Notes on a nanobody against Streptomyces acyl carrier protein

The binder covered a largely greasy face of the target, built from helix residues, a short strand and the loops around them, with acidic side chains at its edges. The target was an acyl carrier protein from Streptomyces, a small protein that carries growing acyl chains during biosynthesis; the sequence used may be one domain of it. The binder was a nanobody. All structures and binding effects reported here were predicted by computation, and none was measured.

Target: MSAVQSTAREALTREAVTERLKQLLGELLEMEPSDLDDEVPLSAFGIDSMTSSVLVSGVEKWCGAQLESAGALGSLTLTEVADEVVALLRPLPERN
Starting nanobody: EVQLVESGGGLVQAGGSLRLSCVASGIIVKDHLMAWYRQPPGNERDWVATIGSYLSVYADSVKGRFTVSRDNAKNTLYLQMNSLEPEDTATYYCWDHDTDIWGQGTLVTVSS

Backbone model:
Amino acid sequence: MSAVQSTAREALTREAVTERLKQLLGELLEMEPSDLDDEVPLSAFGIDSMTSSVLVSGVEKWCGAQLESAGALGSLTLTEVADEVVALLRPLPERN
Amino acid sequence: EVQLVESGGGLVQAGGSLRLSCVASGIIVKDHLMAWYRQPPGNERDWVATIGSYLSVYADSVKGRFTVSRDNAKNTLYLQMNSLEPEDTATYYCWDHDTDIWGQGTLVTVSS
Repeated sequence: MSAVQSTAREALTREAVTERLKQLLGELLEMEPSDLDDEVPLSAFGIDSMTSSVLVSGVEKWCGAQLESAGALGSLTLTEVADEVVALLRPLPERN
Repeated sequence: EVQLVESGGGLVQAGGSLRLSCVASGIIVKDHLMAWYRQPPGNERDWVATIGSYLSVYADSVKGRFTVSRDNAKNTLYLQMNSLEPEDTATYYCWDHDTDIWGQGTLVTVSS
């Protein structure tokens, strides 16, 4: 039995997080998720820090983690944001 | 060689605040996934918070009271601890996920 199996991590892939981010961003920008280019910086959509916080809060609610913004997300693509979410939620060193 | 040095620990009354620092050398803090852990007296090391370049994640027990941040110009990771409780008494360590290097720790004692 693997010590790293958790429901949250198995539901969290780059693709799943990217799709959720597109849904959230599409709602904020009144755009279809399929029209959002996940390989351009968020700043290309005119996203400010307030909008970034809403995106992070939406992902937090969706995956059940305690996430917060630690810096400006405007220079990142949706795919890069998804990568950091996945990295942060990977199993951390556990104590015996 | 990678080195992490924590400071800022001490004795504080319940309800008080402290800011811990972790000064790094041999890595560039903004490029690494880093974390704070704590070890209460006589107990195992517990995870507190992790910070990446743009996002952070917290243990439920500290969410809303603790904030992890960094100052890239000083190559330093911070842990701002507010509304401290006696149960927060521990040696606090910073850890760099990418190199698996730990600091030496800084002791925080919260008195009632």

Both chains were numbered sequentially, so the nanobody numbers are not those of an antibody scheme. In the starting model, the binder's Y54, S56 and Y58 paired through their backbones with the target's A70, E68 and Q66. L33, T50, L55 and V57 packed on target L88, W47 on L92, and W95 on P93. Binder E44 formed a salt bridge with target R95.

Each mutant was built from the best design so far. Its mutations were kept if it was predicted to bind tighter, and dropped otherwise.

Mutant 1. L55M/Y58W/H97L was made in the starting design. L55 had packed on target V56, E84, V85 and L88, Y58 had packed on E68 and paired with Q66, and H97 had no steady contact. Once the mutations were made, the binder was predicted to grip the target more tightly than the starting design did. M55 packed on V81, E84 and V85, W58 kept the Q66 pairing, and L97 packed on L92. A greasy residue probably suited L92 better than histidine, though the three effects cannot be separated. All three mutations were carried forward.

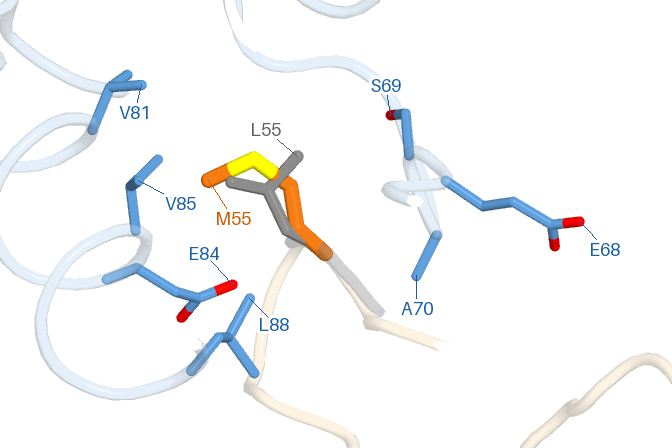
Close-up of L55M, with the old side chain gray, the new one orange and target residues including E84, V85 and L88 blue. Here and below, any dashes link polar atoms that lie close in one sampled model; a bond that most other predictions lack is treated as absent in the text.

Mutant 2. S56R/V57H/W58Y changed three neighbors in the best design so far. S56 paired through its backbone with target E68, V57 packed on L67 and L88, and W58 paired with Q66. The mutations were predicted to weaken binding to the target. This came despite added contacts: R56 formed a salt bridge with E68, H57 hydrogen-bonded to the backbone of L88, and Y58 packed on E68. Placing polar H57 among leucines was a likely cost.

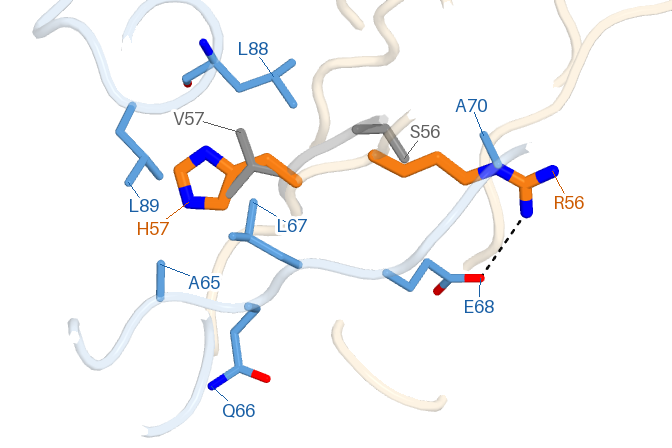
Close-up of V57H and S56R near target residues E68, L67 and L88.

Mutant 3. M55Q/V57F/L97N altered three greasy contacts: M55 on target V81, E84 and V85, V57 on L67 and L88, and L97 on L92. After these mutations, the binder was predicted to bind far more loosely. The model could not place this mutant reliably, so no new contacts can be described. The polar amides of Q55 and N97 were probably poor replacements for greasy side chains.

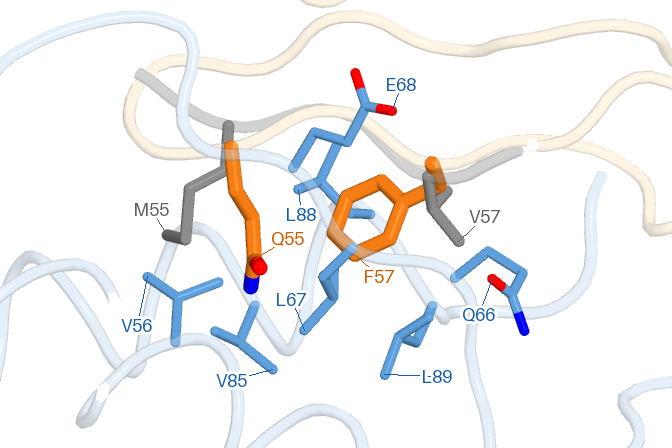
M55Q and V57F laid onto the earlier design's pose, near target residues V85, L67 and L88.

Mutant 4. Y54N/S56K/V57F again touched the strand-pairing stretch. Y54 packed on target L76 and E84 and paired with A70, S56 paired with E68, and V57 packed on L67 and L88. The predicted interaction between the target and this variant suffered badly. Its placement was too uncertain to read contacts from. N54 lacks the aromatic ring that had packed on L76, which may have contributed.

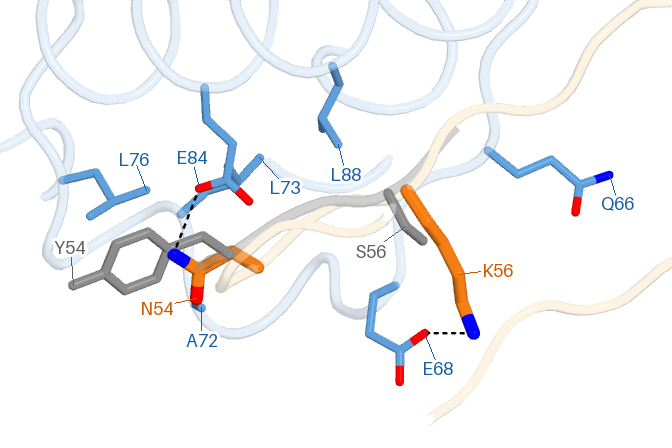
Close-up of Y54N and S56K near target residues E68, L76 and E84.

Mutant 5. K30R/G52S/S53K/Y54H was built next. K30 had no steady contact, G52 only grazed target E84 and L88, S53 made a backbone hydrogen bond to E84, and Y54 packed on L76 and E84 while pairing with A70. Introduced together, the mutations gave a predicted affinity that was improved. H54 kept the contacts of Y54 and added a side-chain hydrogen bond to E84. S52 also hydrogen-bonded to E84 and packed on L88, while K53 made only slight contact with E84 and R30 none. M55 moved to V56, S69 and V85, and L97 lost its firm packing on L92. The new polar partners for acidic E84 probably helped. All four mutations were carried forward.

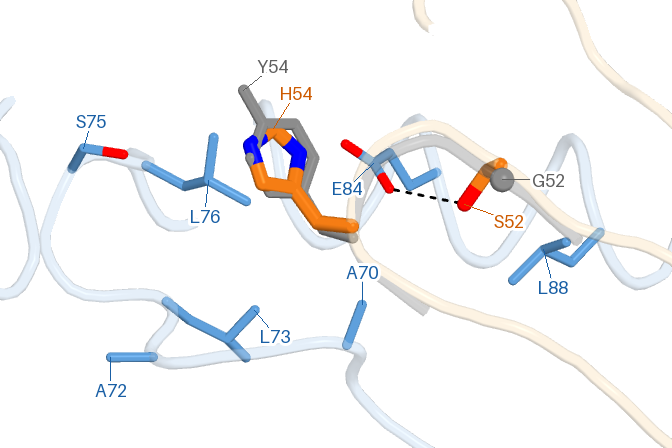
Close-up of Y54H and G52S near target residues A70, L76, E84 and L88.

Mutant 6. S52A/S56R/L97H was made in this updated best design. S52 hydrogen-bonded to target E84 and packed on L88, S56 paired with E68, and L97 lay lightly against R90 and L92. Once the mutations were made, the binder was predicted to grip the target far more loosely than the best design so far did. A52 still packed on E84 and L88, R56 gained a salt bridge with E68, and H97 had no steady contact. Alanine cannot replace serine's side-chain hydrogen bond, a plausible part of the loss.

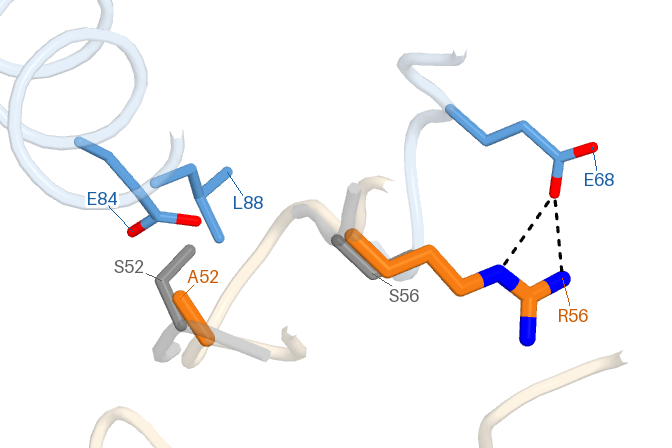
Close-up of S56R and S52A near target residues E68, E84 and L88.

Mutant 7. I51R/S52G/V57F/W95G reached further across the interface. I51 made slight contact with target L88, S52 hydrogen-bonded to E84, V57 packed on L67, L88 and L89, and W95 packed on L92 and P93. The mutations were predicted to weaken binding greatly. R51 formed a salt bridge with E68 and F57 packed on A65, Q66, L88 and L89, but G52 only grazed E84 and G95 touched nothing steadily. Losing the large W95 ring probably hurt.

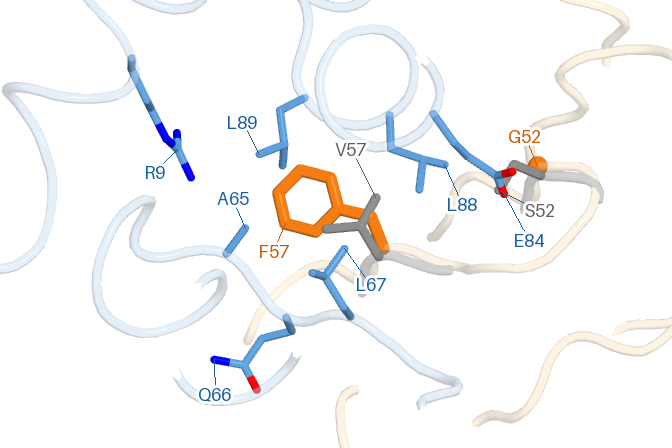
Close-up of V57F and S52G near target residues L67, E84, L88 and L89.

Mutant 8. H54I/M55K/S56I/D100W replaced H54, which hydrogen-bonded to target E84 and packed on L76; M55, which packed on V56, S69 and V85; S56, which paired with E68; and D100, which had no steady contact. After these mutations, the binder was predicted to bind far more loosely. No trustworthy placement was obtained. A charged K55 was probably ill suited to the space beside V56 and V85.

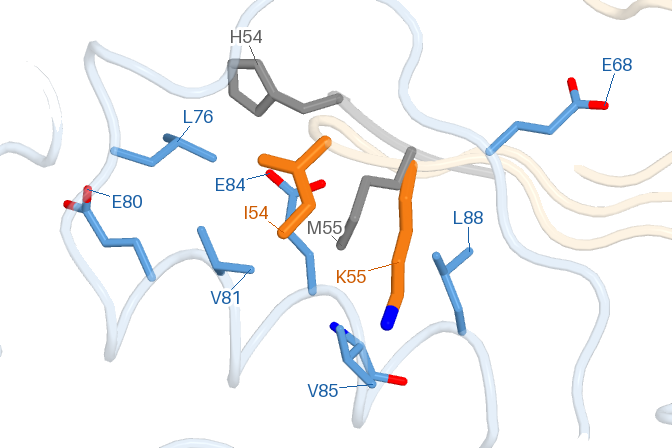
M55K and H54I laid onto the earlier design's pose, near target residues L76, E84 and V85.

Mutant 9. S56R/W95D/D100F combined a residue paired with target E68, one packed on L92 and P93, and one without steady contact. The predicted interaction between the target and this variant suffered, though less severely than in the previous mutant. R56 formed a salt bridge with E68, D95 formed another with R95, and F100 packed on P93 and R95. These gains did not compensate, perhaps because D95 gave up the aromatic packing of W95.

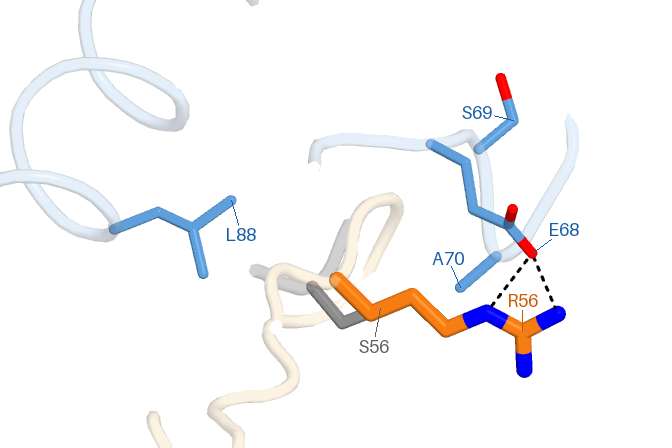
Close-up of S56R near target residues E68, S69 and A70.

Mutant 10. H54Y/M55L/W58Y returned three positions to their starting residues. H54 hydrogen-bonded to target E84, M55 packed on V56, S69 and V85, and W58 packed on E68 and paired with Q66. Introduced together, they gave a predicted affinity that was severely compromised. Y54 gained packing on L73 but lost its hydrogen bonds to E84, L55 packed on V56, E84 and V85, and Y58 kept the contacts of W58. The lost bonding to E84 was the likeliest visible cause.

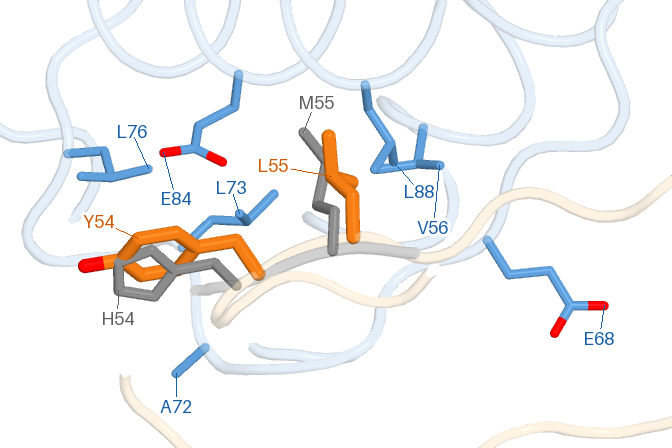
Close-up of H54Y and M55L near target residues V56, L73, L76 and E84.

Mutant 11. T50G/V57R/W95N altered T50, which packed on target L88; V57, which packed on L67, L88 and L89; and W95, which packed on L92 and P93. Once the mutations were made, the binder was predicted to grip the target far more loosely than the best design so far did. G50 only brushed L88 and N95 had no steady contact. R57 kept the leucine contacts and hydrogen-bonded to the backbone of L88, but a charge among leucines was probably costly.

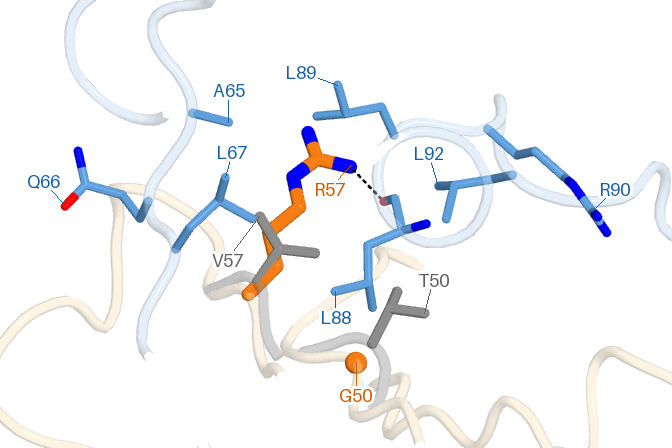
Close-up of V57R and T50G near target residues L67, L88 and L89.

Mutant 12. L33Y/T50F/K53N/M55Y changed L33, which packed on target A87; T50, which packed on L88; K53, which lightly touched E84; and M55, which packed on V56, S69 and V85. The mutations were predicted to weaken binding greatly. The mutant had no dependable placement. Three added aromatic rings may simply have been too bulky for this surface.

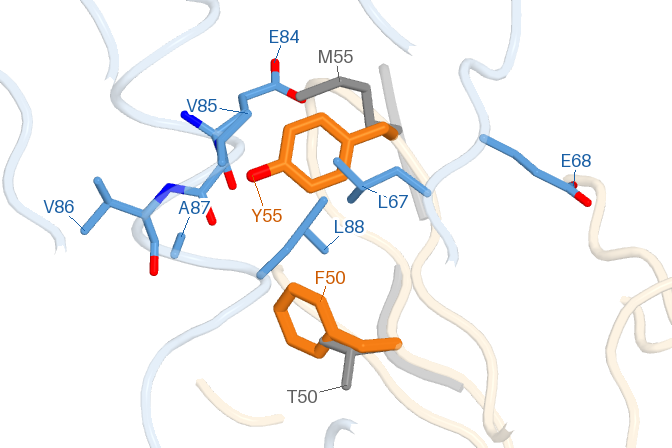
M55Y and T50F laid onto the earlier design's pose, near target residues V85, A87 and L88.

Mutant 13. S52G/H54Y/M55L/W58Y restored four starting residues at once. S52 and H54 both hydrogen-bonded to target E84 through their side chains, M55 packed on V56, S69 and V85, and W58 packed on E68. After these mutations, the binder was predicted to bind far more loosely. Y54 and L55 made backbone hydrogen bonds to E84, and Y58 matched W58, but both side-chain bonds to E84 were gone, which probably mattered.

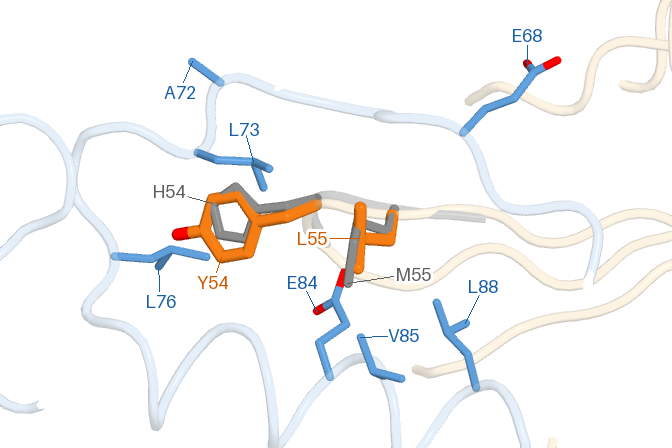
Close-up of H54Y and M55L near target residues L73, L76, E84 and L88.

Mutant 14. T50D/W58L/D100S replaced T50, which packed on target L88; W58, which packed on E68 and paired with Q66; and D100, which had no steady contact. The predicted interaction between the target and this variant suffered badly. The binder shifted, so that H54 paired with E68 instead of A70, and S56 with Q66 instead of E68. D50 and L58 barely reached the target, and S100 did not. A charged D50 was probably unwelcome beside greasy L88.

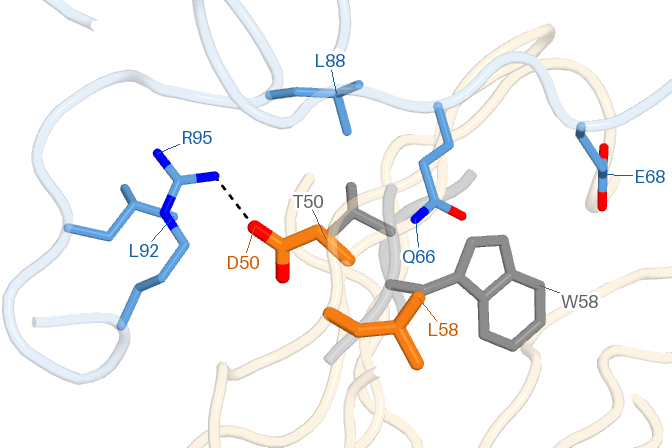
Close-up of T50D and W58L near target residues Q66, E68 and L88.

Mutant 15. L33M/H54I/V57S/L97I altered L33, which packed on target A87; H54, which hydrogen-bonded to E84; V57, which packed on L67, L88 and L89; and L97, which lightly touched R90 and L92. Introduced together, they gave a predicted affinity that was severely compromised. The model offered no reliable contacts. Small, polar S57 was probably a poor substitute for valine among the leucines.

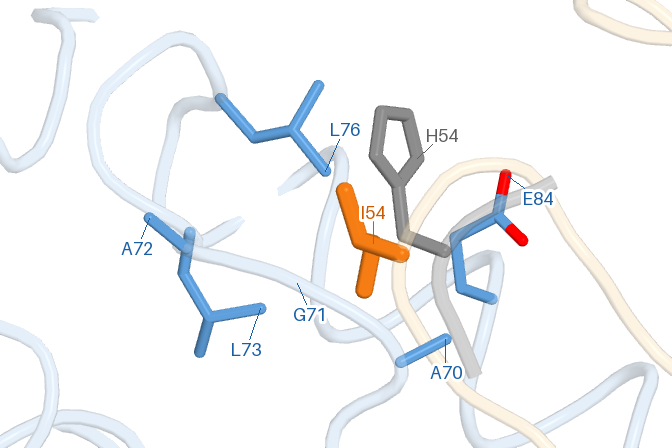
Close-up of H54I near target residues A70, L73, L76 and E84.

Mutant 16. S52T/H54R/L97Y/D100W changed S52 and H54, both hydrogen-bonded to target E84, along with L97, which grazed R90 and L92, and D100, which had no steady contact. Once the mutations were made, the binder was predicted to grip the target far more loosely than the best design so far did. R54 might have been expected to suit acidic E84, but the placement was unreliable and the contacts leave the result unexplained.

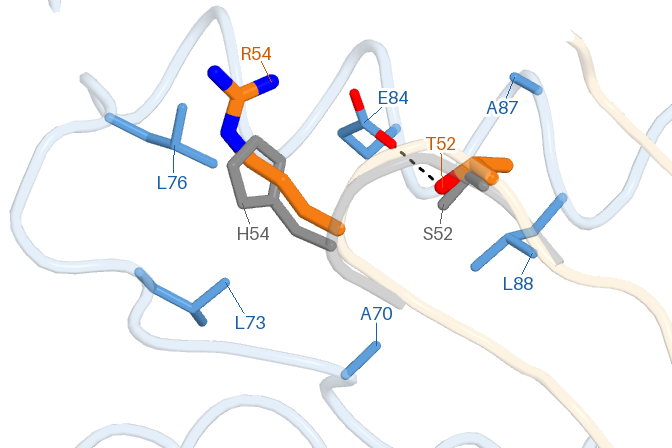
Close-up of H54R and S52T near target residues L76, E84 and L88.

Mutant 17. T50A/I51V/S52N/S56P altered T50, which packed on target L88; I51, which barely met L88; S52, which hydrogen-bonded to E84; and S56, which paired with E68. The mutations were predicted to weaken binding greatly. No confident contacts emerged. Proline generally disfavors backbone pairing, so P56 may have disturbed the link to E68.

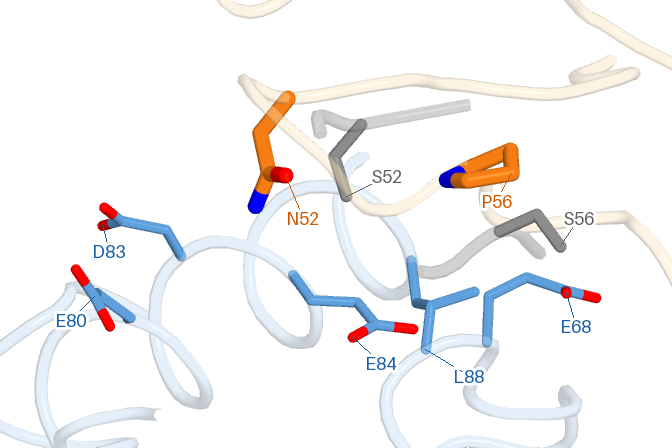
Close-up of S52N and S56P near target residues E68, E84 and L88.

Mutant 18. S52L/S56N/L97Y replaced S52, which hydrogen-bonded to target E84 and packed on L88; S56, which paired with E68; and L97, which lightly touched R90 and L92. After these mutations, the binder was predicted to bind far more loosely. L52 packed on E84 and L88, N56 kept the E68 pairing, and Y97 packed on and hydrogen-bonded to R90. The likeliest cost was that leucine could not replace serine's hydrogen bond to E84.

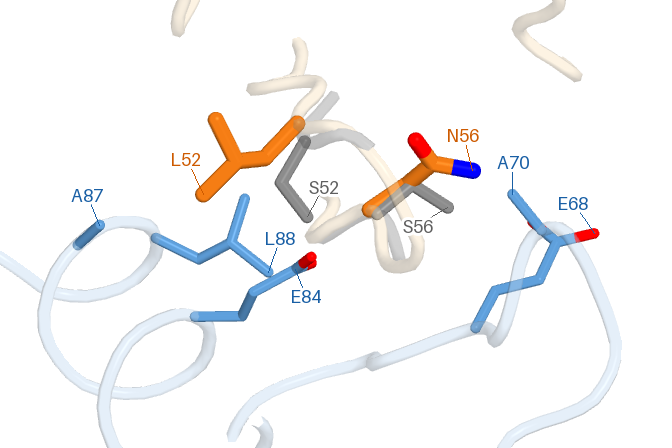
Close-up of S56N and S52L near target residues E68, E84 and L88.

Mutant 19. L33D/T50P/V57A/W95F altered L33, which packed on target A87; T50, which packed on L88; V57, which packed on L67, L88 and L89; and W95, which packed on L92 and P93. The predicted interaction between the target and this variant suffered badly. P50 still packed on L88, but D33 and A57 made only faint contact, and F95 only grazed R90. Alanine was probably too small to fill valine's place.

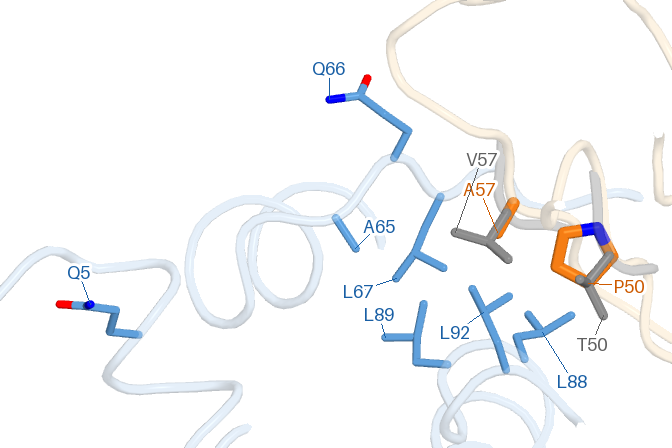
Close-up of V57A and T50P near target residues L67, L88 and L89.

The overall best was mutant 5, which carried K30R, G52S, S53K, Y54H, L55M, Y58W and H97L. It was predicted to bind far more tightly than the starting design, with moderate confidence in its modeled interface.

Final nanobody: EVQLVESGGGLVQAGGSLRLSCVASGIIVRDHLMAWYRQPPGNERDWVATISKHMSVWADSVKGRFTVSRDNAKNTLYLQMNSLEPEDTATYYCWDLDTDIWGQGTLVTVSS

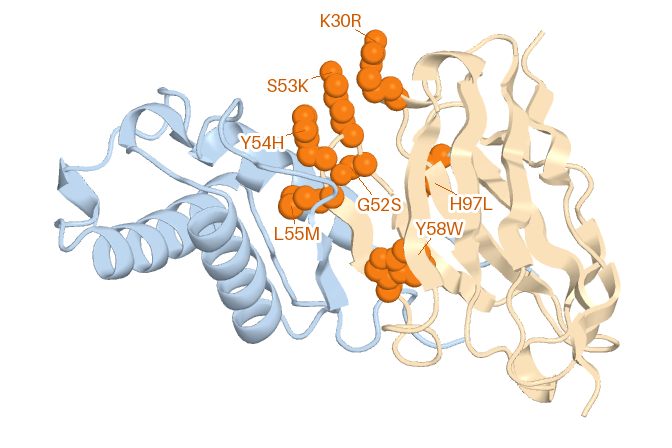
The whole final complex, with the target pale blue, the binder pale orange and the side chains that differ from the start shown as orange spheres.

What this target wants from a binder, as far as the predictions go, is a snug greasy contact with polar groups placed at E84. Mutations were always tested in groups, so these lessons belong to positions only tentatively. Position 57 favored valine against L67, L88 and L89; smaller, larger, polar and charged replacements all appeared in weaker mutants. Position 55 favored methionine, and position 50 kept its compact threonine on L88. Position 33 kept leucine, beside A87.

At E84, the predictions favored S52 and H54, whose side chains both hydrogen-bonded to it. Position 56 worked best as a small serine pairing through its backbone with E68, and position 58 as tryptophan beside Q66 and E68. W95 was best left as a large aromatic on L92 and P93. Framework residues Y37 and W47 also packed on L92, and W102 on R95, but none of these was tested by mutation. L97 touched the target only lightly, yet none of its replacements appeared in a better mutant.

The predictions advise against placing charge or polarity among the leucines, removing W95, or counting on a new salt bridge to pay for lost packing. R56 with E68, R51 with E68 and D95 with R95 all formed in the models, and every mutant containing them was predicted to bind more weakly.